Substitutions in a nanobody against a complex I assembly factor

The target was NADH dehydrogenase [ubiquinone] 1 alpha subcomplex assembly factor 3, from Rhodobacterales.

Target sequence: MEINEVSFNGQPPVDSYGPGFFRVSNIIHKGALFLTLKGSIDWTGLDDLAAIIENKDDYDVVFIGMGKEISPLPKAISNRLEKAGVPFEVMNSPSACRTYNVLLSEERRVGLAVLPI

Starting nanobody, numbered sequentially along its chain: DVQLQESGGGSVQAGGSLTLSCTASGLTSNNYRLGWYRQAPGKERELIATIFGRGTKLYKDSVQGRFIITRDNTGDNTKSTVTLQMNRLKPEDTAVYYCNTLDMLYNTFTWGQGTRVTVSS

The two are predicted to dock like this:
């Protein structure tokens, strides 16, 4: 399989997305997706903050995608992430995927935690 | 439409300091990444410092510890001023510096006109 220049140290970009799925390295991921330099991590969504917190040393920022529409993180979730020292930014899931790909292509250590659209 | 006004470039000897400023106006959301790119002669434009909507800052390794990015917003968030304090400048920092915004909702880039920085040895 040919490796794109968008890949950085083996960390894959998001290839595409649609209702209920994300494509990464030509593999369809149904539901929520969490990507770091370790690759895809099993993640059920925002009910699993432990996965984001446990992997915080693998990124300098994680982009959190809230689904199809712009939606704020619930305050309890943002407070937990802040208390754990997790650097995060919040947007809709399409924007999170595209921003992740941009920063990855600029050789930044980034994570992606996206809910399906 | 986002508009950018840059200032603060010039010439300085190695070891000196300069401050670049950029005011972004016409912001349509409060989810922007603001940052500074630079392009040295014959080289690709590179992202050197950026600040996100929640205040997260990222620096390229070559400027980490020497450059400081800060942001000050107006009360209504339609304007944002981003400042790059450049300390302990080296001849390798000679480049045209571009202020940039990324509207993270629409992935729309807006670029400043570029500000020349020359560091002599």
């Amino acid at each position: 399989m040919e490796i794109n220049e968008v890949s950085f140290n083996g960390q894959p970009p998001v290839d595409s997305y649609g209702p209920g799925f994300f494509r990464v390295s030509n593999i369809i991921h149904k539901g929520a997706l969490f990507l770091t330099l370790k690759g895809s991590i099993d993640w059920t969504g925002l009910d699993d903050l432990a996965a984001i917190i446990e992997n915080k040393d693998d990124y300098d920022v994680v982009f959190i995608g809230m689904g199809k529409e712009i939606s704020p993180l619930p305050k309890a979730i943002s407070n937990r992430l802040e208390k754990a020292g997790v650097p995060f930014e919040v947007m809709n899931s399409p924007s999170a995927c595209r921003t992740y790909n941009v920063l990855l292509s600029e050789e930044r250590r980034v994570g992606l935690a996206v809910l399906p659209i | 439409d986002v508009q950018l006004q840059e200032s603060g470039g010039g010439s300085v000897q190695a070891g000196g300091s300069l401050t670049l400023s950029c005011t972004a106006s016409g912001l349509t959301s409060n989810n922007y990444r603001l940052g500074w790119y630079r392009q040295a002669p014959g080289k690709e434009r590179e992202l050197i410092a950026t600040i996100f909507g929640r205040g997260t800052k990222l620096y390229k390794d070559s400027v980490q510890g020497r450059f400081i990015i800060t942001r000050d917003n107006t009360g209504d968030n339609t304007k944002s001023t981003v400042t790059l304090q450049m300390n302990r400048l080296k001849p390798e920092d000679t480049a045209v510096y571009y202020c940039n915004t990324l509207d993270m909702l629409y992935n729309t880039f807006t670029w400043g006109q570029g500000t020349r920085v020359t560091v002599s040895s």

Every structure here was a computed model, and every binding outcome a prediction rather than a measurement.

The first variant changed the nanobody's Thr56 to Arg, in CDR2, and predicted affinity fell. Threonine had rested against target Val61 and hydrogen-bonded to target Glu89. With arginine the nanobody sat differently, and this residue bonded instead to the target's Gln11 and Glu107. The long side chain probably did not fit the original site. The starting design remained the template, the best design so far and the basis for the next variant.

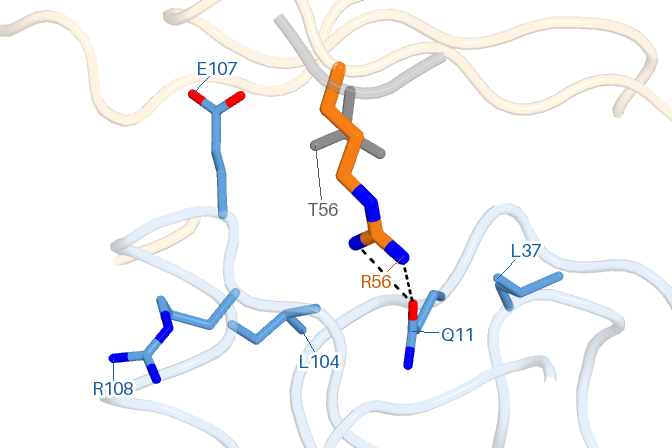
Thr56 to Arg near target Gln11 and Glu107, with the old binder laid onto the new pose, the old side chain gray, the new one orange and target residues blue. Dashes in these pictures mark polar contacts in a single prediction; the description keeps to bonds found in a majority of the models.

Combining Phe52 to His and Arg54 to Leu in CDR2 with Asn107 to Tyr in CDR3 made predicted affinity fall sharply. In the template, Phe52 lay against target Phe63, Glu89 and Leu103, Arg54 formed a salt bridge with target Glu82, and Asn107 hydrogen-bonded to target Arg98. Leucine cannot form that bridge, but the variant had no reliable placement and the cause could not be singled out.

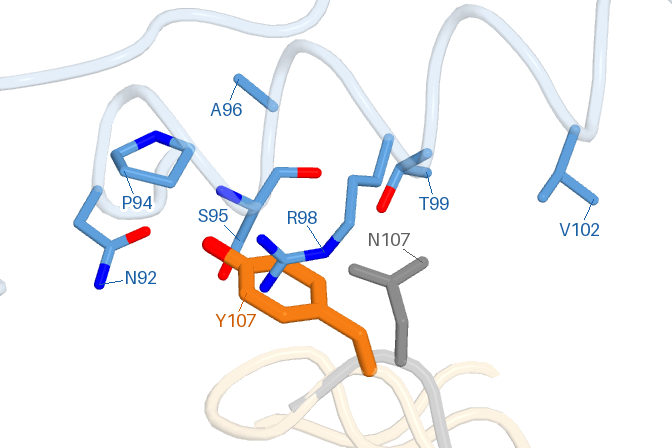
Asn107 to Tyr, overlaid on the template's pose, near target Ser95, Arg98 and Thr99.

With Asn31 to Tyr, in CDR1, the design was inferior by the score. Asparagine had only grazed the target's Val90 and Met91, whereas tyrosine settled against its Ile70 and Val90. An aromatic ring would seem to suit these nonpolar residues, so the contacts did not explain the loss.

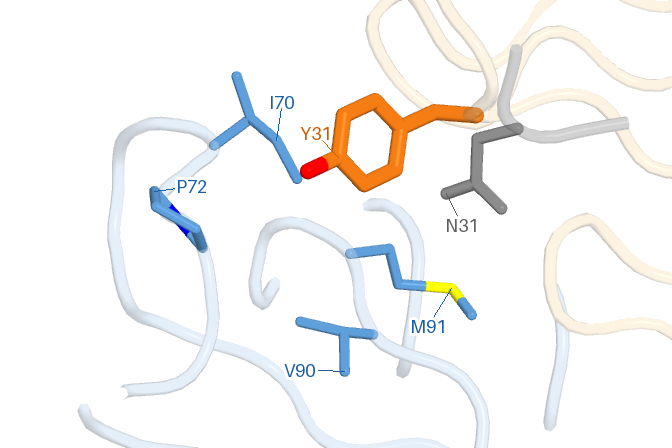
Asn31 to Tyr beside target Ile70, Pro72, Val90 and Met91.

Phe52 to Lys, Gly53 to Arg and Met104 to Thr together gave a variant far inferior by the score. No dependable complex emerged. Gly53 had been at the fringe of target Glu89, while Met104, in CDR3, had covered target Met91 and Thr99. Putting a charge in place of the Phe52 ring and shortening residue 104 may both have cost nonpolar contact.

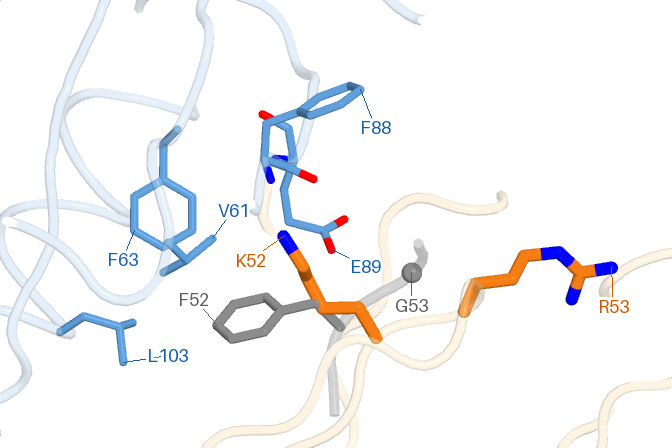
Phe52 to Lys and Gly53 to Arg, overlaid on the template's pose, near target Phe63, Glu89 and Leu103.

Changing Gly53 to His left predicted affinity essentially unchanged. Both residues only brushed target Glu89, suggesting that the ring found room but nothing useful to hold. The template was kept.

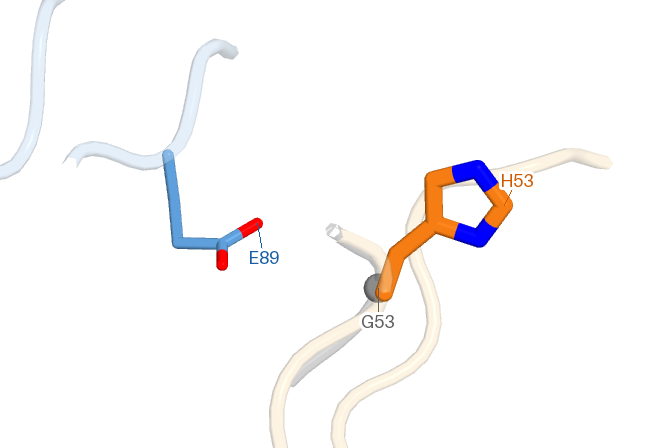
Gly53 to His beside target Glu89.

Three CDR2 substitutions, Gly55 to Asn, Leu58 to Phe and Tyr59 to Arg, brought a steep fall in predicted affinity. Gly55 had made little contact, but Leu58 had leaned on target Asp60 and Val61, and Tyr59 had skimmed target Arg108. Crowding at 58 or repulsion between the arginines was plausible, although the modelled complex was too uncertain to tell.

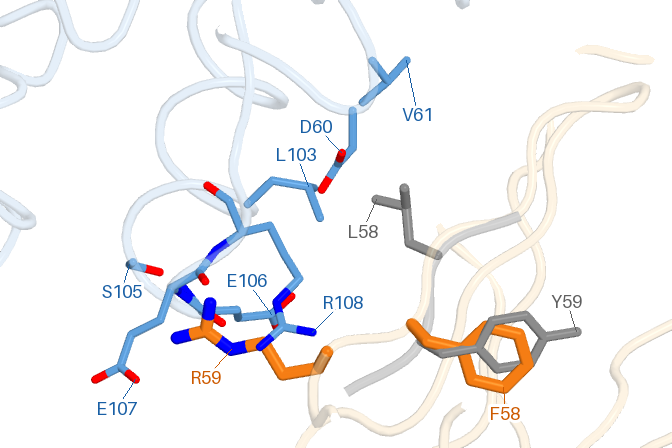
Leu58 to Phe and Tyr59 to Arg, overlaid on the template's pose, near target Asp60, Val61 and Arg108.

The variant carrying Phe52 to His, Arg54 to Ala and Leu105 to Val was markedly inferior by the score. It could not be placed with confidence. Alanine removed the charge that had paired with target Glu82, histidine offered target Phe63 a more polar ring, and valine shortened the CDR3 side chain that had reached target Ile70. Any of these could have contributed.

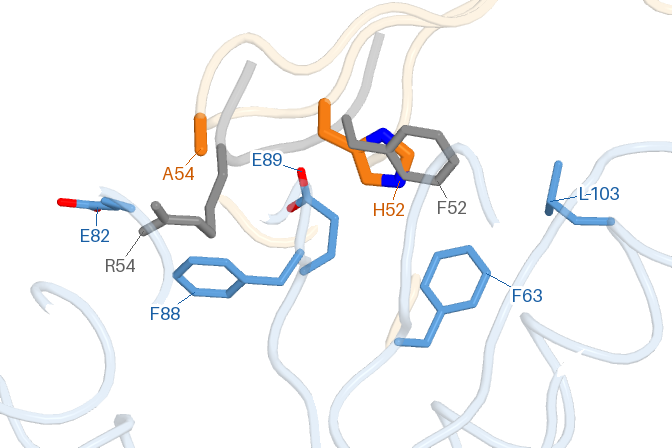
Phe52 to His and Arg54 to Ala, overlaid on the template's pose, near target Phe63, Glu82 and Glu89.

When only Gly55 was changed, to Arg, predicted affinity fell a long way. Like glycine, arginine hardly met target Glu89. Elsewhere, the nanobody's Asn107 gained a hydrogen bond to target Ser95, but Arg33 lost its salt bridge to target Glu106, Leu58 left target Asp60 and Met104 left target Thr99. Glycine may have allowed a loop shape on which distant contacts depended.

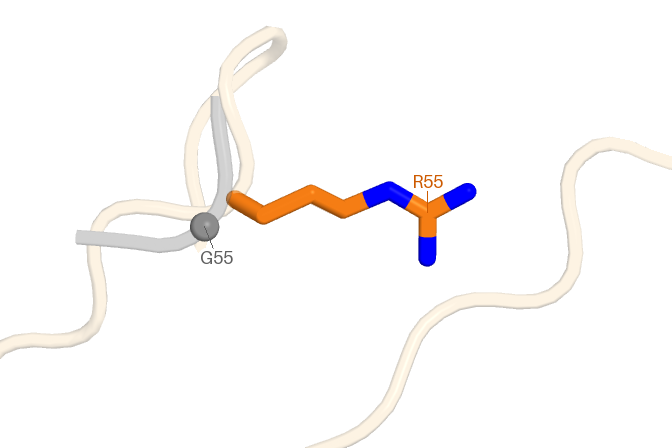
Gly55 to Arg, with no target residue near enough to be drawn.

Next came Asn31 to Ile, Phe52 to Lys and Tyr59 to Trp, a set that proved far inferior by the score. No trustworthy pose was found. Asn31 and Tyr59 had been marginal to the interface, so lysine facing the nonpolar target residues Phe63 and Leu103 was a reasonable suspect, though it was not tested alone.

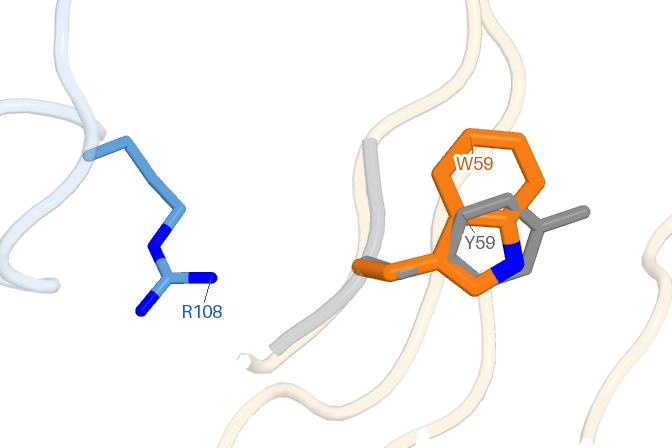
Tyr59 to Trp, overlaid on the template's pose, beside target Arg108.

Leu58 to Pro, by itself, lowered predicted affinity greatly. Leucine had lain against target Asp60 and Val61, and with proline the nanobody's position became uncertain. Proline has less reach, lacks a backbone NH and restricts the chain, so it may have disturbed both that contact and the local fold.

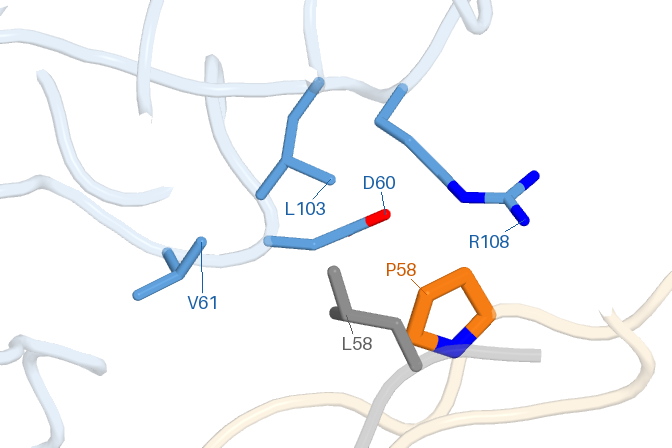
Leu58 to Pro with target Asp60, Val61, Leu103 and Arg108.

After Thr56 to Lys, Leu58 to Arg and Asn107 to Tyr, predicted affinity fell heavily. The substitutions replaced both residues that had rested on target Val61 with long, charged ones, and removed the amide side chain beside target Arg98. Nearby acidic residues on the target apparently did not make the added charge worthwhile, though there was no credible pose to inspect.

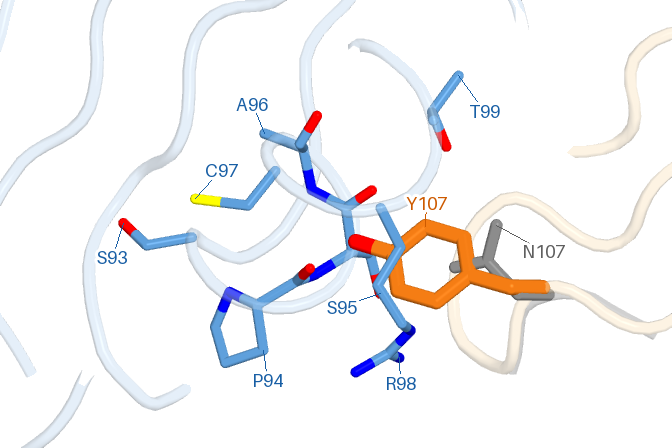
Asn107 to Tyr, overlaid on the template's pose, near target Pro94, Ser95 and Arg98.

A variant with Arg54 to Lys, Thr56 to Phe and Asn107 to Trp was greatly inferior by the score. Its binding geometry was unresolved. Besides its salt bridge, Arg54 had hydrogen-bonded to the backbone of target Phe88, and lysine keeps the charge without arginine's flat array of donors. The two bulky rings might also have disrupted hydrogen bonds to target Glu89 and Arg98.

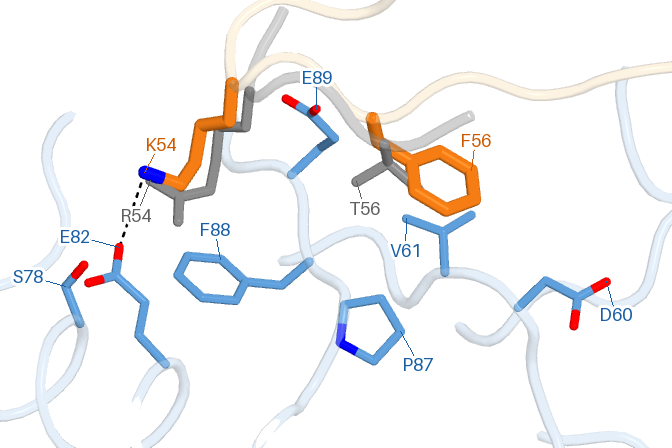
Arg54 to Lys and Thr56 to Phe near target Val61, Glu82, Phe88 and Glu89.

Arg33 to Ala, in CDR1, made predicted affinity rise sharply. The salt bridge to target Glu106 disappeared, and alanine made no lasting contact. Framework Tyr37 also let go of that glutamate, and Met104 left target Thr99. In exchange, framework Leu47 gained a backbone hydrogen bond to target Glu106, and Leu58 reached target Leu103. A salt bridge must repay the cost of stripping water from two charges, and removing this bulky one may have let the surfaces settle together better. This variant became the template.

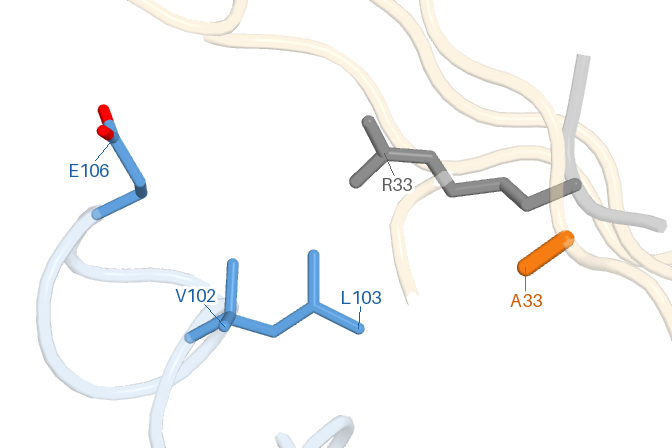
Arg33 to Ala near target Val102, Leu103 and Glu106.

On that template, Gly53 to Pro, Met104 to Leu and Thr108 to Glu produced a design superior by the score. Met104 had by then kept only a glancing contact with target Arg98, whereas leucine lay on target Met91 and made a backbone hydrogen bond to target Ser95. Proline gave up glycine's backbone bond to target Glu89, nanobody residue 108 had no stable contact in either form, and Phe52 gained target Thr99. Better packing at 104 was a possible reason, but it was not isolated. All three substitutions were carried forward.

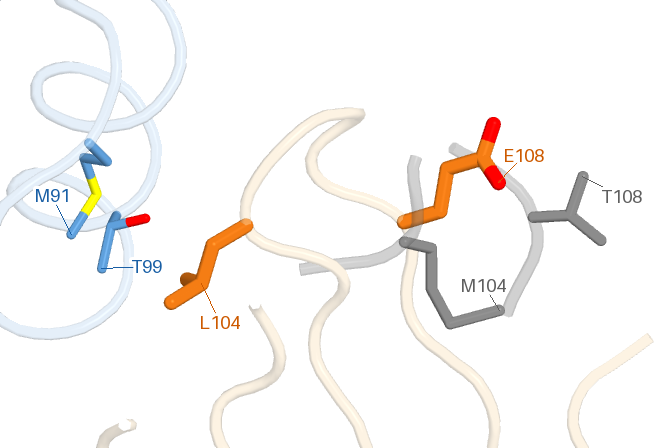
Met104 to Leu and Thr108 to Glu, with the old binder laid onto the new pose and target Met91 and Thr99 drawn.

With Asn31 to Leu, Phe52 to Leu and Asn107 to Thr, predicted affinity rose. Leu52 kept target Phe63 and Glu89 and traded target Thr99 and Leu103 for Val61. Thr107 hydrogen-bonded to target Arg98, which asparagine had merely rested against in this template, while residue 31 stayed peripheral. Pro53 drew closer to target Glu89 as Thr56 lost its hold on target Val61 and Glu89. A compact nonpolar residue at 52 and a hydroxyl at 107 may each have helped. The three together made the new template.

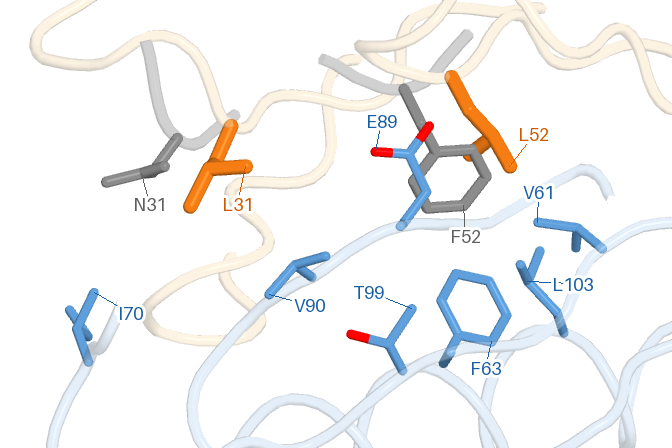
Phe52 to Leu and Asn31 to Leu with target Val61, Phe63, Ile70, Glu89 and Val90.

Phe109 to His, in CDR3, came out about level with the template by the score. Histidine kept little of phenylalanine's contact with target Val102, while Leu58 slipped off target Asp60 and framework Lys60 off target Arg108. These contacts seemed to matter little, and the substitution was not adopted.

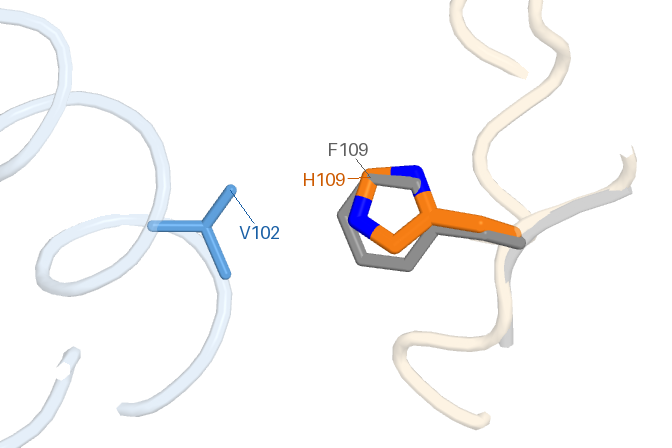
Phe109 to His beside target Val102.

Introducing Leu52 to Glu, Arg54 to Leu and Leu104 to Gln caused a large fall in predicted affinity. No convincing complex was obtained. In the template's pose, Glu52 would have faced the target's nonpolar Val61 and Phe63 and its like-charged Glu89. Leu54 could not pair with target Glu82, and Gln104 would have brought a polar amide to target Met91, so each was a plausible liability.

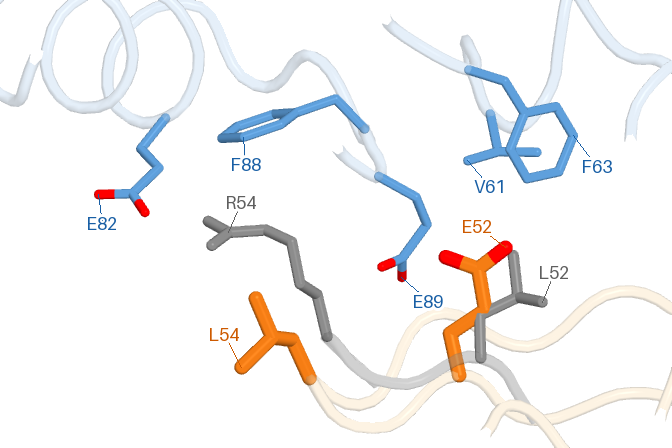
Leu52 to Glu and Arg54 to Leu, overlaid on the template's pose, near target Val61, Phe63, Glu82 and Glu89.

Leu52 to Thr, Pro53 to Ala and Gly55 to Ala left the design far inferior by the score. Thr52 hydrogen-bonded to target Glu89 but no longer covered target Val61 and Phe63, and both alanines scarcely reached that glutamate. The nanobody shifted, gaining contacts with target Met91 and Leu103 while Leu47 lost its backbone bonds to target Glu106 and Arg108. The new contacts apparently did not make up for the old.

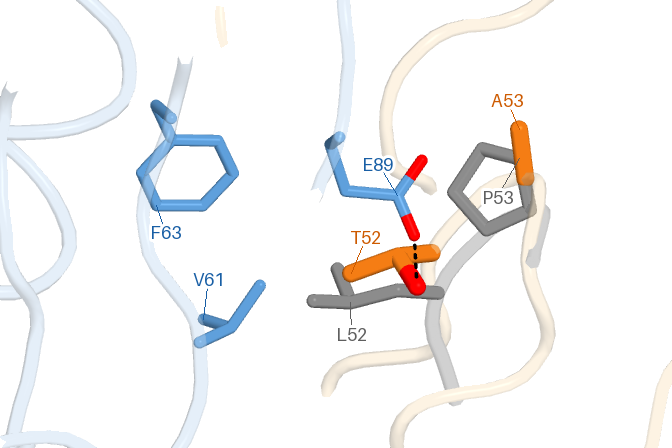
Leu52 to Thr and Pro53 to Ala beside target Val61, Phe63 and Glu89.

For Leu58 to Pro, Leu104 to Phe and Leu105 to Trp, predicted affinity fell steeply. In a shifted pose, Pro58 met target Arg108 instead of Asp60 and Val61. Phe104 lost the contacts with target Met91 and Thr99, and Trp105 lost target Ile70 and the backbone bonds to target Ser95 and Arg98. The nanobody's Asp103 gained a salt bridge to that arginine as Thr107 released it. The rings may have been too large, although proline at 58 had been damaging alone.

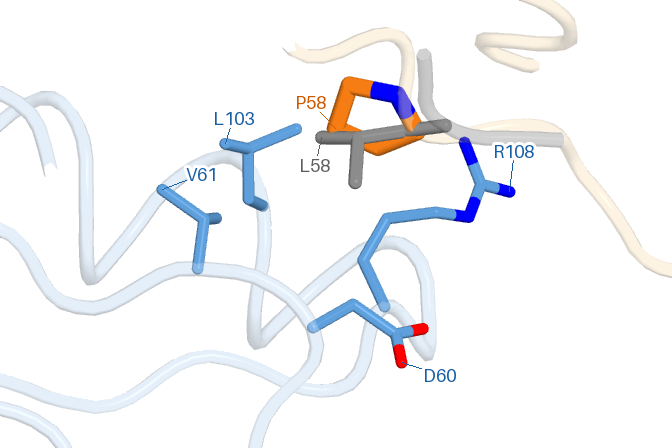
Leu58 to Pro near target Asp60, Val61 and Arg108.

The best design overall carried Asn31 to Leu, Arg33 to Ala, Phe52 to Leu, Gly53 to Pro, Met104 to Leu, Asn107 to Thr and Thr108 to Glu. Its predicted affinity was far above that of the start, and its interface was modelled with confidence.

Final sequence: DVQLQESGGGSVQAGGSLTLSCTASGLTSNLYALGWYRQAPGKERELIATILPRGTKLYKDSVQGRFIITRDNTGDNTKSTVTLQMNRLKPEDTAVYYCNTLDLLYTEFTWGQGTRVTVSS

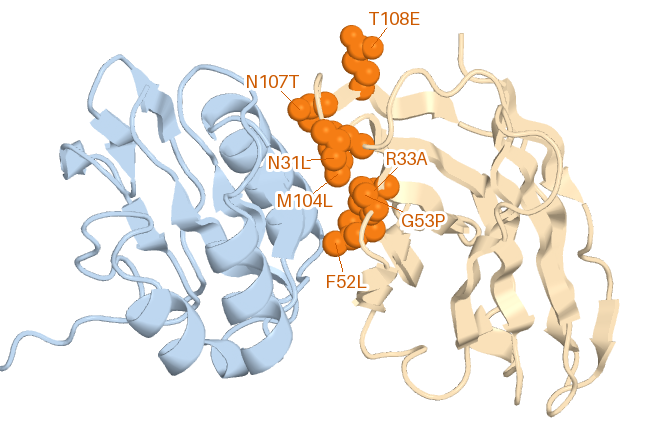
The whole final complex, with the target pale blue, the nanobody pale orange and side chains that differ from the start as orange spheres.

The predictions favored an interface carried by CDR2 and CDR3. In CDR2, that meant a nonpolar residue at 52 against target Val61 and Phe63, arginine at 54 to engage target Glu82 and the Phe88 backbone, glycine at 55, threonine at 56, and leucine at 58 against target Asp60 and Val61. In CDR3, it meant leucines at 104 and 105 over target Met91, Thr99 and Ile70, and a small polar residue at 107 beside target Arg98. The preferences at 52, 54, 104, 105 and 107 rested on combined substitutions and were less certain. The clearest single gain came from alanine at 33, which was accompanied by a backbone bond from framework Leu47 to target Glu106.

The predictions disfavored arginine at nanobody positions 33, 55 and 56, tyrosine at 31 and proline at 58. They also went against combinations that put a polar or charged residue at 52, replaced Arg54, or brought large rings to 104, 105 or 107. On the whole they favored modest, well-fitting side chains over added bulk or charge at the interface.